# An antibody Fv against a Methylobacterium DUF6894 protein

The starting design was an antibody Fv that sat against a strand and neighbouring loops of its target, a DUF6894 domain-containing protein from Methylobacterium. All structures and binding effects here were computed, and would need confirming by experiment.

Target sequence: MSCYYFHFQVGSRLIRDTRGVELAEPGEIINCSEHIAVLLRRRACREPEWKEAIIHVEDKERRFSLFLPIARFAGAIPRLQA

Starting design: VH: QVQLLQSGAELVRPGASVTLSCKASGYDFTSVFTHWVKQTPVRGLDWIGAFLAGKDAMASNQKVKGRAILTADKSSSTAYMELRSLTSEDSAVYYCTRPGKGGAFYVWGTGTTVTVSS VL: DVLMTQTPLSLPVSLGGQASISCRSSQSLLTSRGNTYLEWYLQKPGQSPKLLIYKVSNRASGVPDRFSGSGSGTDFTLKISRVETEDLGVYYCFQSSSFPFTFGGGTKLEIK

Predicted starting complex, target first:
């Protein structure tokens, strides 16, 4: 288990995740990011500034980053580990 | 046949940038992460990061963040890695690779040698 | 970063002999999902790396059964029986159980 933080960049705003999520494997980071992207796409329907939102995932030690734009979400992301 | 064909050797000066290419064939390029790995005699193999062309998702090792930019062109099934602000420590062979069953790297590119010298 | 330490750095063997390569990780590679993402790669001179073993002990397609992987937690071993000239090169262990993904330093297998 490692703690990962899911920040949202919305225009010039950065909304920081201060709680984090405990995840067991690298593939769960992708799955969790996909879940959040679906929710943010629904928000973008009412709040257009969210249309180009980017999910930024990092670990506690800041050794890793994942950037995921939500604009291109139409479905599942394949696992990094298949 | 699944293949990853990499661009030829690069001779570059310190402080410059270089873009390496990795052309995929034989599979759905947009549905699979393309990973990048650096190799030097001293440090061996180092994982740089990965890019998923279908979603523009970029995973990266923070040791290289800001200097290694991963992109792709879906229409040509080509992955790119741009290395910025090059130093002699960036002299290496760079591989692209893709995962298969179990997440393991089943297919590797041919490698691109980058030499940074004055 | 998960440090992957391989021993030995160089391993001379006779043709037809046996080789054993150790890989130790600085933290357990067993995830809470019960997976251990430990792999072995061989890089022959002048070639790209090639997958031998994934998830500790599964041979990749086309890899002879004289290659076997074992281990758990932090300690892993690659064994090669009846070493042939095609087995020469550098062996790397690799973990993808946690980000960032990391390789071992390599073990050079050579004939003596």
């Amino acid at each position: 288990m490692s703690c990962y933080y899911f920040h949202f960049q919305v225009g010039s705003r950065l909304i920081r995740d201060t709680r984090g999520v405990e995840l067991a494997e690298p593939g769960e980071i992708i799955n969790c990011s996909e879940h959040i992207a679906v929710l943010l796409r629904r928000r973008a329907c009412r709040e257009p500034e969210w249309k180009e939102a980017i999910i930024h995932v990092e670990d506690k030690e800041r050794r890793f980053s994942l950037f995921l734009p939500i604009a291109r979400f139409a479905g599942a992301i394949p696992r990094l580990q298949a | 046949q699944v293949q990853l064909l990499q661009s030829g050797a690069e001779l570059v000066r310190p402080g410059a940038s270089v873009t390496l290419s990795c052309k995929a064939s034989g599979y759905d390029f947009t549905s699979v992460f393309t990973h990048w790995v650096k190799q030097t005699p001293v440090r061996g193999l180092d994982w740089i990061g990965a890019f998923l062309a279908g979603k523009d998702a970029m995973a990266s090792n923070q040791k290289v963040k800001g200097r290694a930019i991963l992109t792709a062109d879906k229409s040509s099934s080509t992955a790119y890695m741009e290395l910025r602000s090059l130093t002699s420590e960036d002299s290496a062979v760079y591989y692209c690779t893709r995962p298969g069953k179990g997440g393991a790297f089943y297919v590797w590119g041919t490698g691109t040698t980058v030499t940074v010298s004055s | 970063d998960v440090l992957m330490t391989q021993t030995p750095l160089s391993l001379p063997v006779s043709l037809g002999g046996q080789a054993s390569i150790s890989c130790r990780s600085s933290q357990s590679l067993l995830t809470s999902r019960g997976n251990t993402y430990l792999e072995w790669y061989l890089q022959k001179p002048g070639q790209s790396p090639k997958l031998l073993i994934y998830k500790v002990s599964n041979r990749a397609s086309g890899v002879p059964d004289r290659f076997s992987g074992s281990g758990s937690g932090t300690d892993f071993t690659l064994k090669i029986s009846r070493v042939e000239t095609e087995d020469l090169g550098v062996y790397y262990c690799f973990q993808s159980s946690s980000f960032p993904f990391t390789f071992g330093g390599g073990t050079k297998l050579e004939i003596k």

Residues are numbered sequentially along each chain, not by an antibody scheme. Heavy-chain Met58, Ser60 and Gln62 formed backbone hydrogen bonds with target Phe67, Ser65 and Arg63. Light-chain CDR-L1 gathered around target Glu25, while CDR-L3 covered a hydrophobic patch around target Pro26 and Phe64. Both chains met the target's tail, from Ile77 to Gln81.

## The light-chain loops and their surroundings

The first variant combined heavy-chain G103E + light-chain R33S. The glycine had made a backbone hydrogen bond with target Gln81, and the arginine had lain against target Ala24 and Glu25 while forming a salt bridge with Glu28. After these changes, the binder showed a predicted loss in affinity relative to the start. The new glutamate only grazed target Ala82, and the serine hydrogen-bonded to target Glu25. Losing the backbone bond or the salt bridge may have mattered, but their effects were not separated.

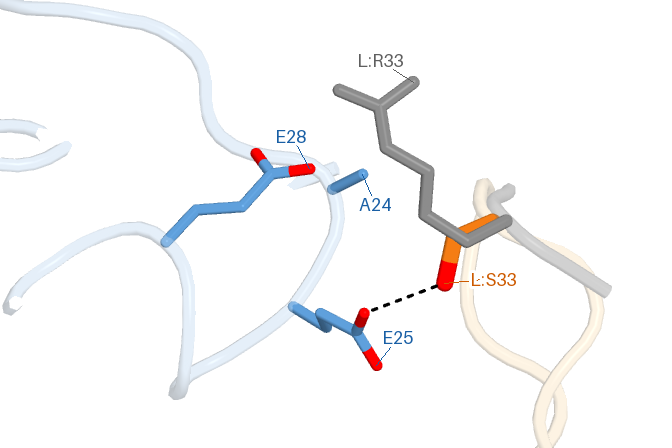
Light-chain R33S, with the old side chain gray, the new one orange, and target Ala24, Glu25 and Glu28 blue. The close-ups each come from a single predicted structure, whose polar contacts are dashed; a bond that most other predictions lack is treated as absent in the text.

Light-chain S32F + F101W replaced a serine that brushed target Met1 and Ala24 and a phenylalanine resting on target Pro26. For this variant, the modelled strength of binding persisted. Light-chain Phe32 settled against both of the serine's neighbours, while Trp101 met target Leu80 and Gln81 instead of Pro26. Gains and losses may have cancelled, and the start was kept.

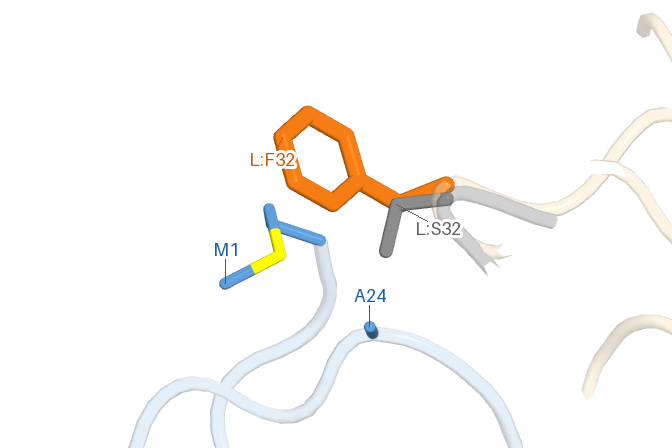
Light-chain S32F beside target Met1 and Ala24.

Light-chain S97V altered a CDR-L3 serine at the fringe of target Glu25 and Pro26. Adding it was predicted to make binding weaker than in the start. The valine only skimmed target Pro26 and Gln81, while heavy-chain Lys55 and light-chain Asn35 lost packing. The previous variant had tolerated those same losses, so the contacts did not explain the result.

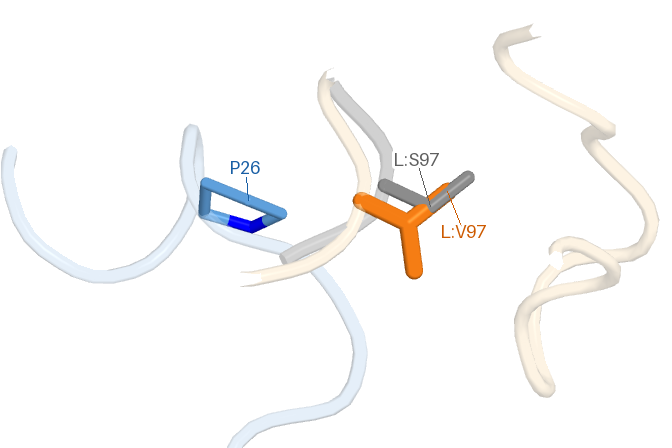
Light-chain S97V near target Pro26.

Light-chain F99Y added a hydroxyl to the ring lying among target Pro26, Ile29, Phe64 and Leu80. In the model, this left the binder no better or worse at binding than the start. The tyrosine kept all those partners except Leu80, which suggested that the ring could still do most of its job.

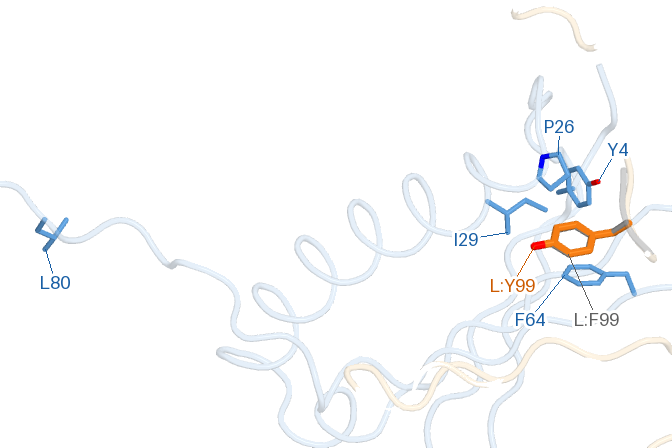
Light-chain F99Y among target Tyr4, Pro26, Ile29, Phe64 and Leu80.

Heavy-chain S31R + light-chain F101R replaced a serine in faint contact with target Pro78 and the ring on target Pro26. Introducing the pair lowered predicted binding relative to the start. The arginines only grazed target Pro78 and Ala82, respectively. An unpaired charge in the ring's hydrophobic surroundings was a plausible cost, though neither change was tried alone.

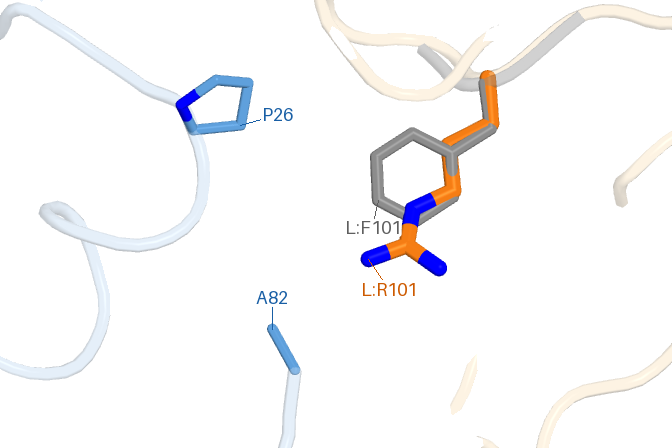
Light-chain F101R with target Pro26 and Ala82.

Light-chain F101T exchanged that same ring on target Pro26 for a small polar side chain. After this change, computed affinity was on a par with the start, which remained the best design so far. The threonine had no lasting target contact, while light-chain Ser32 engaged target Met1 and Ala24. The ring's contribution therefore seemed modest or replaceable.

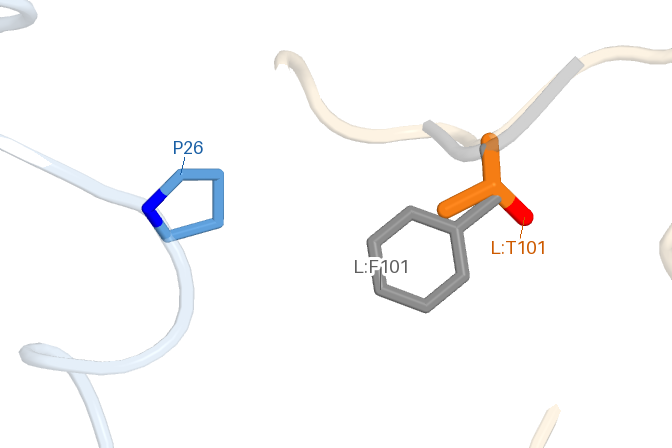
Light-chain F101T near target Pro26.

## The target's strand and tail

Heavy-chain M58N changed a CDR-H2 residue that both leaned on target Phe67 and paired with its backbone. For this variant, the predicted strength of binding grew, making it the best design so far. The asparagine kept the backbone bond without the packing, and heavy-chain Phe33 gained contact with target Ile77. A shorter, polar side chain may have let the heavy chain seat more comfortably.

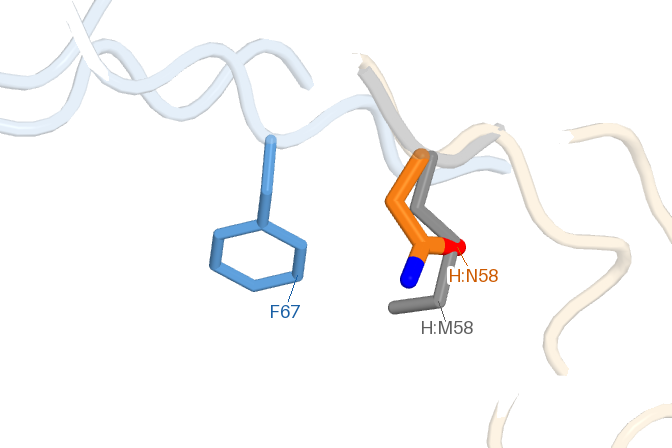
Heavy-chain M58N beside target Phe67.

On that background came heavy-chain P99S + light-chain S32M. The proline had scarcely reached target Leu80, and the serine had brushed target Met1 and Ala24. Adding the pair made no difference to expected binding, and it was not kept. The methionine lay against target Met1 and Ala24, while the new serine stayed marginal. Heavy-chain Gly103 lost its bond to target Gln81, perhaps offsetting the extra packing.

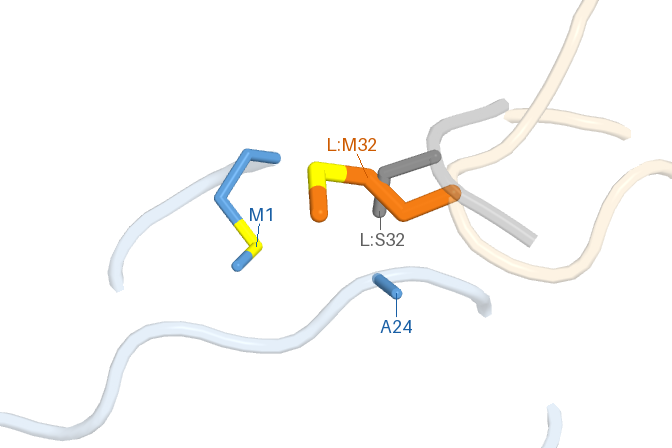
Light-chain S32M beside target Met1 and Ala24.

Heavy-chain A50I + G103W + light-chain F99L changed an alanine near target Leu80, the glycine bonded to target Gln81, and the ring on the hydrophobic patch. In the model, the binder appeared far worse at binding than the best design so far. The isoleucine added little, the tryptophan traded the backbone bond for packing on target Leu80 and Gln81, and the leucine kept only target Pro26 and Phe64. Heavy-chain Ser60 also lost its bond to target Ser65, so added bulk may have disturbed the strand pairing.

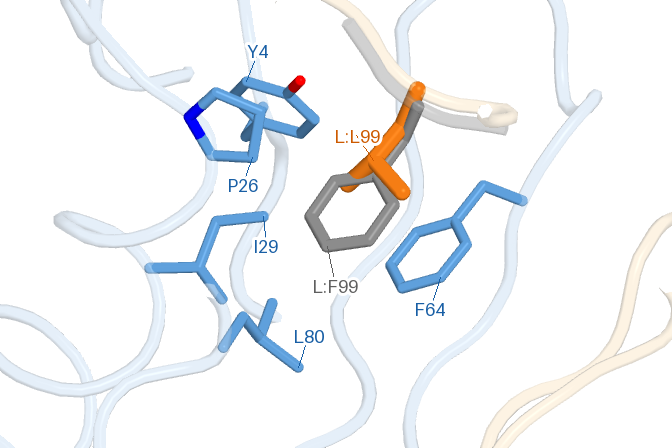
Light-chain F99L among target Tyr4, Pro26, Ile29, Phe64 and Leu80.

Heavy-chain F33W + K55A changed two residues resting on target Ile77, with the CDR-H1 phenylalanine also covering target Leu80. Introducing them raised predicted binding, and both were carried forward with M58N. The tryptophan lay against target Pro78 and Leu80 and hydrogen-bonded to the Pro78 backbone, while the alanine made only glancing contacts. An indole offers a hydrogen-bond donor that phenylalanine lacks, which may explain the gain. Removing a positive charge near target Arg72 could also have helped.

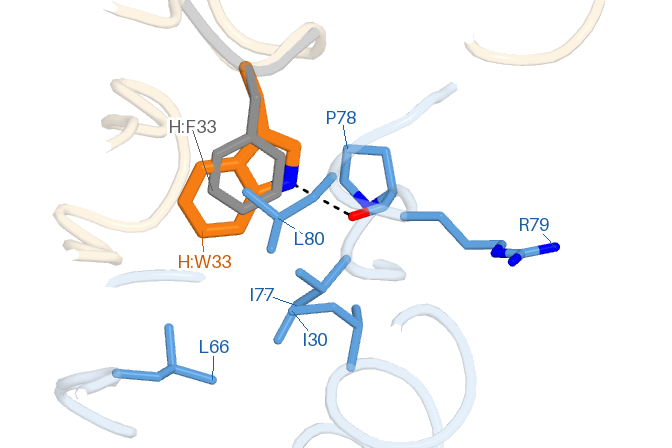
Heavy-chain F33W with target Ile77, Pro78, Arg79 and Leu80.

## The acidic patch facing CDR-L1

Light-chain R33K replaced the arginine that touched target Glu25 and paired with Glu28. After this change, computed affinity matched that of the best design so far, which stayed in place. The lysine lay against both glutamates and preserved the salt bridge, so either positive side chain seemed to suit the site.

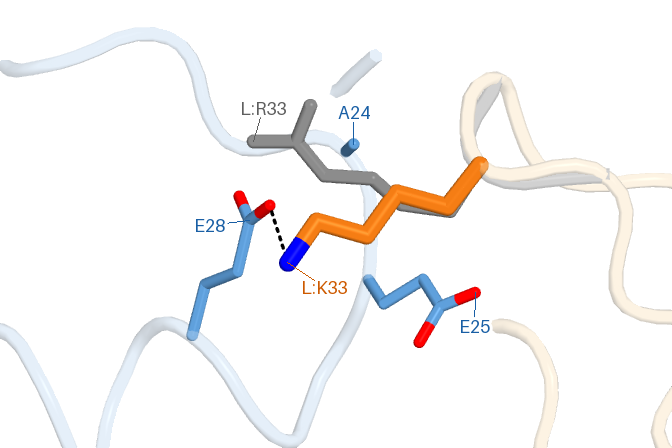
Light-chain R33K with target Ala24, Glu25 and Glu28.

Light-chain S32A + Y37K changed the serine near target Met1 and Ala24 and a tyrosine that touched and hydrogen-bonded to target Glu25. For this variant, predicted binding strength held steady, and neither change was retained. The alanine met target Met1, while the lysine only brushed target Gln81. The other CDR-L1 bonds to target Glu25 probably made the tyrosine's dispensable.

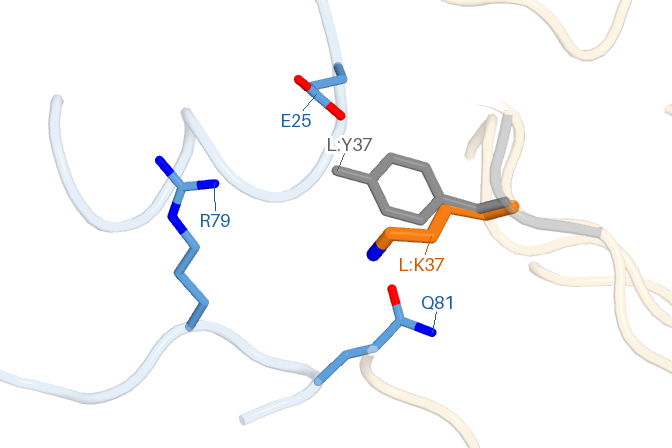
Light-chain Y37K with target Glu25, Arg79 and Gln81.

## Around target Phe64, Leu80 and Gln81

Heavy-chain G54P + G100R + light-chain F99L altered a glycine close to target Arg72, another with no stable contact, and the ring on the hydrophobic patch. Adding them left expected binding no different, so the best design so far stood. The proline and arginine gained nothing, while the leucine covered target Pro26, Phe64 and Leu80. An aliphatic side chain thus seemed adequate, hinting that the earlier large loss with F99L involved its companion changes.

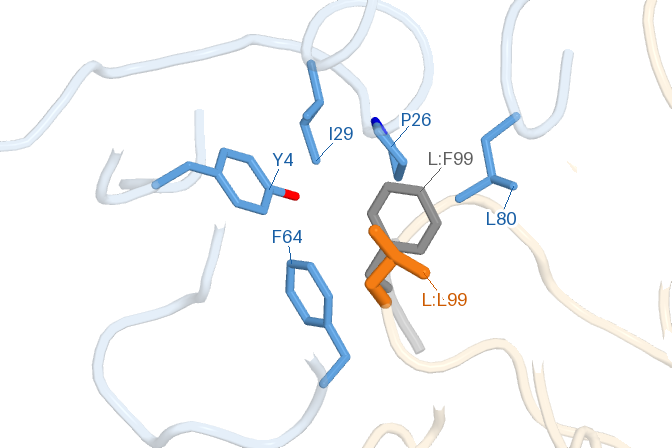
Light-chain F99L with target Pro26, Ile29, Phe64 and Leu80.

Heavy-chain A55M + A59Y enlarged two CDR-H2 alanines, the first skirting target Leu68, Pro69 and Arg72, the second tucked against target Phe64 and Leu80. In the model, this left the binder much worse at binding than the best design so far. The methionine reached target Phe73 and Ile77, and the tyrosine added target Leu66. However, heavy-chain His35, Trp47 and Asp56 lost packing on target Leu80, Phe64 and Arg72, respectively. The larger side chains probably crowded out their neighbours.

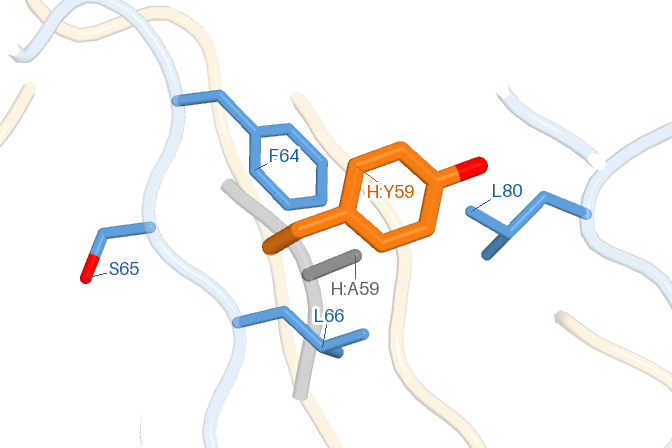
Heavy-chain A59Y among target Phe64, Ser65, Leu66 and Leu80.

Heavy-chain S31N + W33P + light-chain S96I replaced a serine near target Pro78, the tryptophan on target Pro78 and Leu80, and a serine hydrogen-bonded to target Gln81. Introducing them sharply lowered predicted binding relative to the best design so far. The variant could not be placed reliably on the target, so its contacts were unknown. Proline removed the indole and may have distorted the backbone, but the bulkier isoleucine could have contributed too.

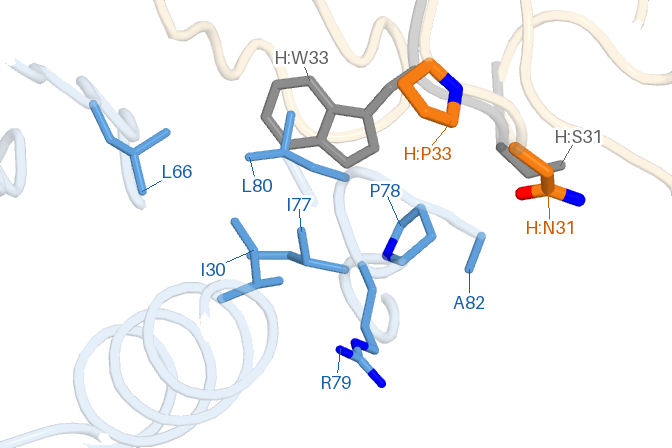
Heavy-chain W33P + S31N, laid onto the earlier design's pose, near target Ile77, Pro78, Arg79 and Leu80.

Heavy-chain G100N + light-chain S96A + F99M changed the glycine without a stable contact, the serine bonded to target Gln81, and the ring on the hydrophobic patch. After these changes, the binder showed a predicted gain in affinity and became the best design so far. The asparagine found no lasting partner, the alanine only brushed target Pro26 and Gln81, and the methionine covered target Pro26, Phe64 and Leu80. Flexible methionine may have fitted the patch well, but the contacts did not clearly explain the gain or single out one change.

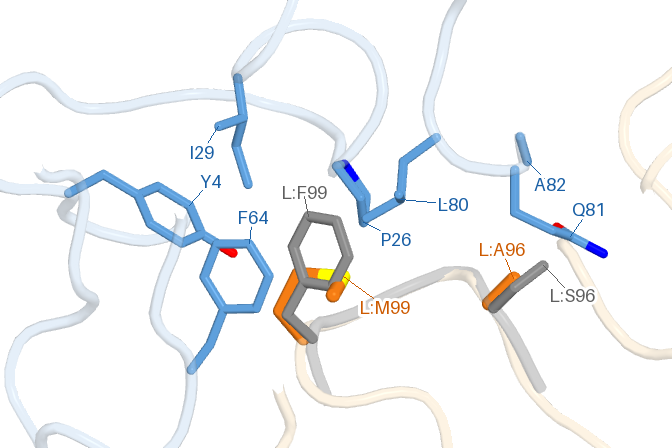
Light-chain F99M + S96A among target Pro26, Ile29, Phe64, Leu80 and Gln81.

Heavy-chain H35S + light-chain S32F + E39G replaced a histidine that touched target Leu80 and bonded to its backbone, the serine near target Met1 and Ala24, and a glutamate bonded to target Gln81. For this variant, modelled binding strength shrank greatly against the best design so far. Both bonds vanished and the binder shifted, taking heavy-chain Trp33 from the tail to target Ile29, Ile30 and Ser33. The phenylalanine lay on target Met1 and Ala24, as it had earlier without apparent harm, so losing the tail's polar anchors was the likelier cause.

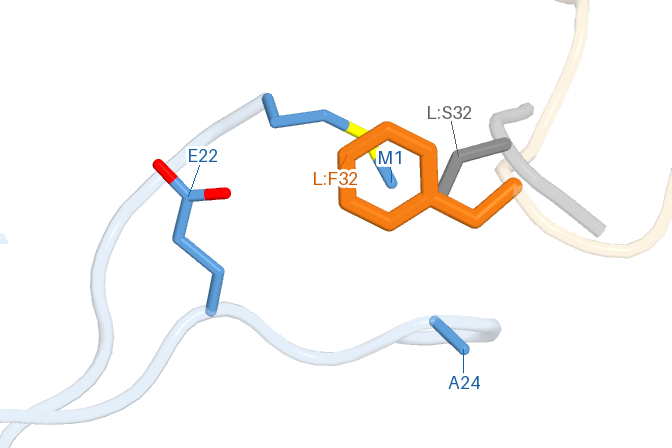
Light-chain S32F near target Met1, Glu22 and Ala24, with the old binder laid onto the new pose.

Heavy-chain A59V + G103Q + light-chain R33G changed the alanine on target Phe64 and Leu80, the glycine bonded to target Gln81, and the arginine paired with target Glu28. Adding them was predicted to make binding no different, and they were not kept. The valine met target Leu66 and Leu80, while the other two new residues made only faint contacts. Heavy-chain Gly102 picked up a backbone bond to target Gln81, possibly compensating, and the salt bridge appeared dispensable in this setting.

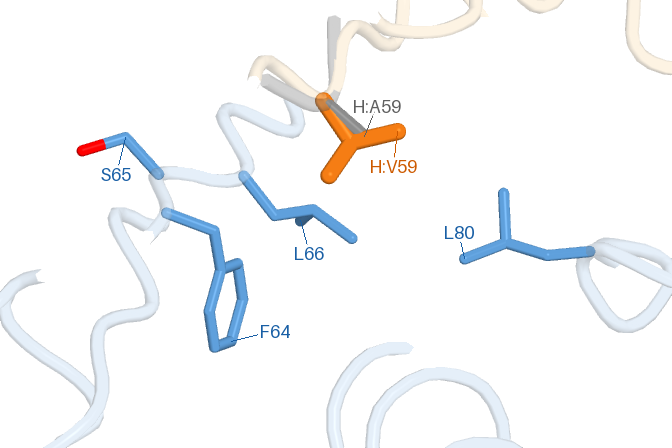
Heavy-chain A59V among target Phe64, Ser65, Leu66 and Leu80.

## The whole interface

The best design overall carried heavy-chain F33W + K55A + M58N + G100N and light-chain S96A + F99M. It was predicted to bind far better than the start, with a confidently modelled interface.

Final design: VH: QVQLLQSGAELVRPGASVTLSCKASGYDFTSVWTHWVKQTPVRGLDWIGAFLAGADANASNQKVKGRAILTADKSSSTAYMELRSLTSEDSAVYYCTRPNKGGAFYVWGTGTTVTVSS VL: DVLMTQTPLSLPVSLGGQASISCRSSQSLLTSRGNTYLEWYLQKPGQSPKLLIYKVSNRASGVPDRFSGSGSGTDFTLKISRVETEDLGVYYCFQASSMPFTFGGGTKLEIK

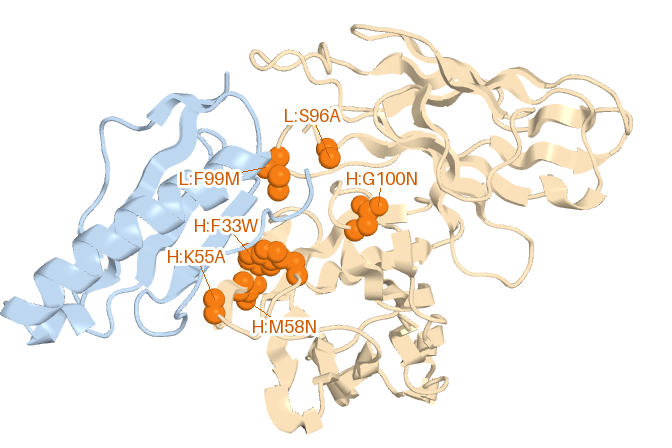
The final complex, with the target pale blue, the binder pale orange, and side chains that differ from the start as orange spheres.

The predictions favored a binder that held the target's tail through both packing and hydrogen bonds. Heavy-chain Trp33 and His35 offered rings with polar groups to target Pro78 and Leu80, and light-chain Glu39 bonded to target Gln81. Along the target's strand, they favored backbone pairing through heavy-chain positions 58, 60 and 62, with asparagine at 58 the only gain traced to a single change.

On the hydrophobic patch, the predictions favored a largely nonpolar side chain at light-chain 99, which did not have to be aromatic, and small residues nearby at heavy-chain 55 and 59. Polar light-chain residues at 31, 35 and 37 served target Glu25, although individual bonds there seemed replaceable, and extra packing from light-chain 32 brought no evident benefit.

The changes to avoid, mostly judged in combinations, were proline at heavy-chain 33, enlarging heavy-chain 55 and 59 together, glutamate or tryptophan at heavy-chain 103, branched side chains at light-chain 96 or 97, arginine at light-chain 101, and trimming the side chains that hydrogen-bonded to the target's tail.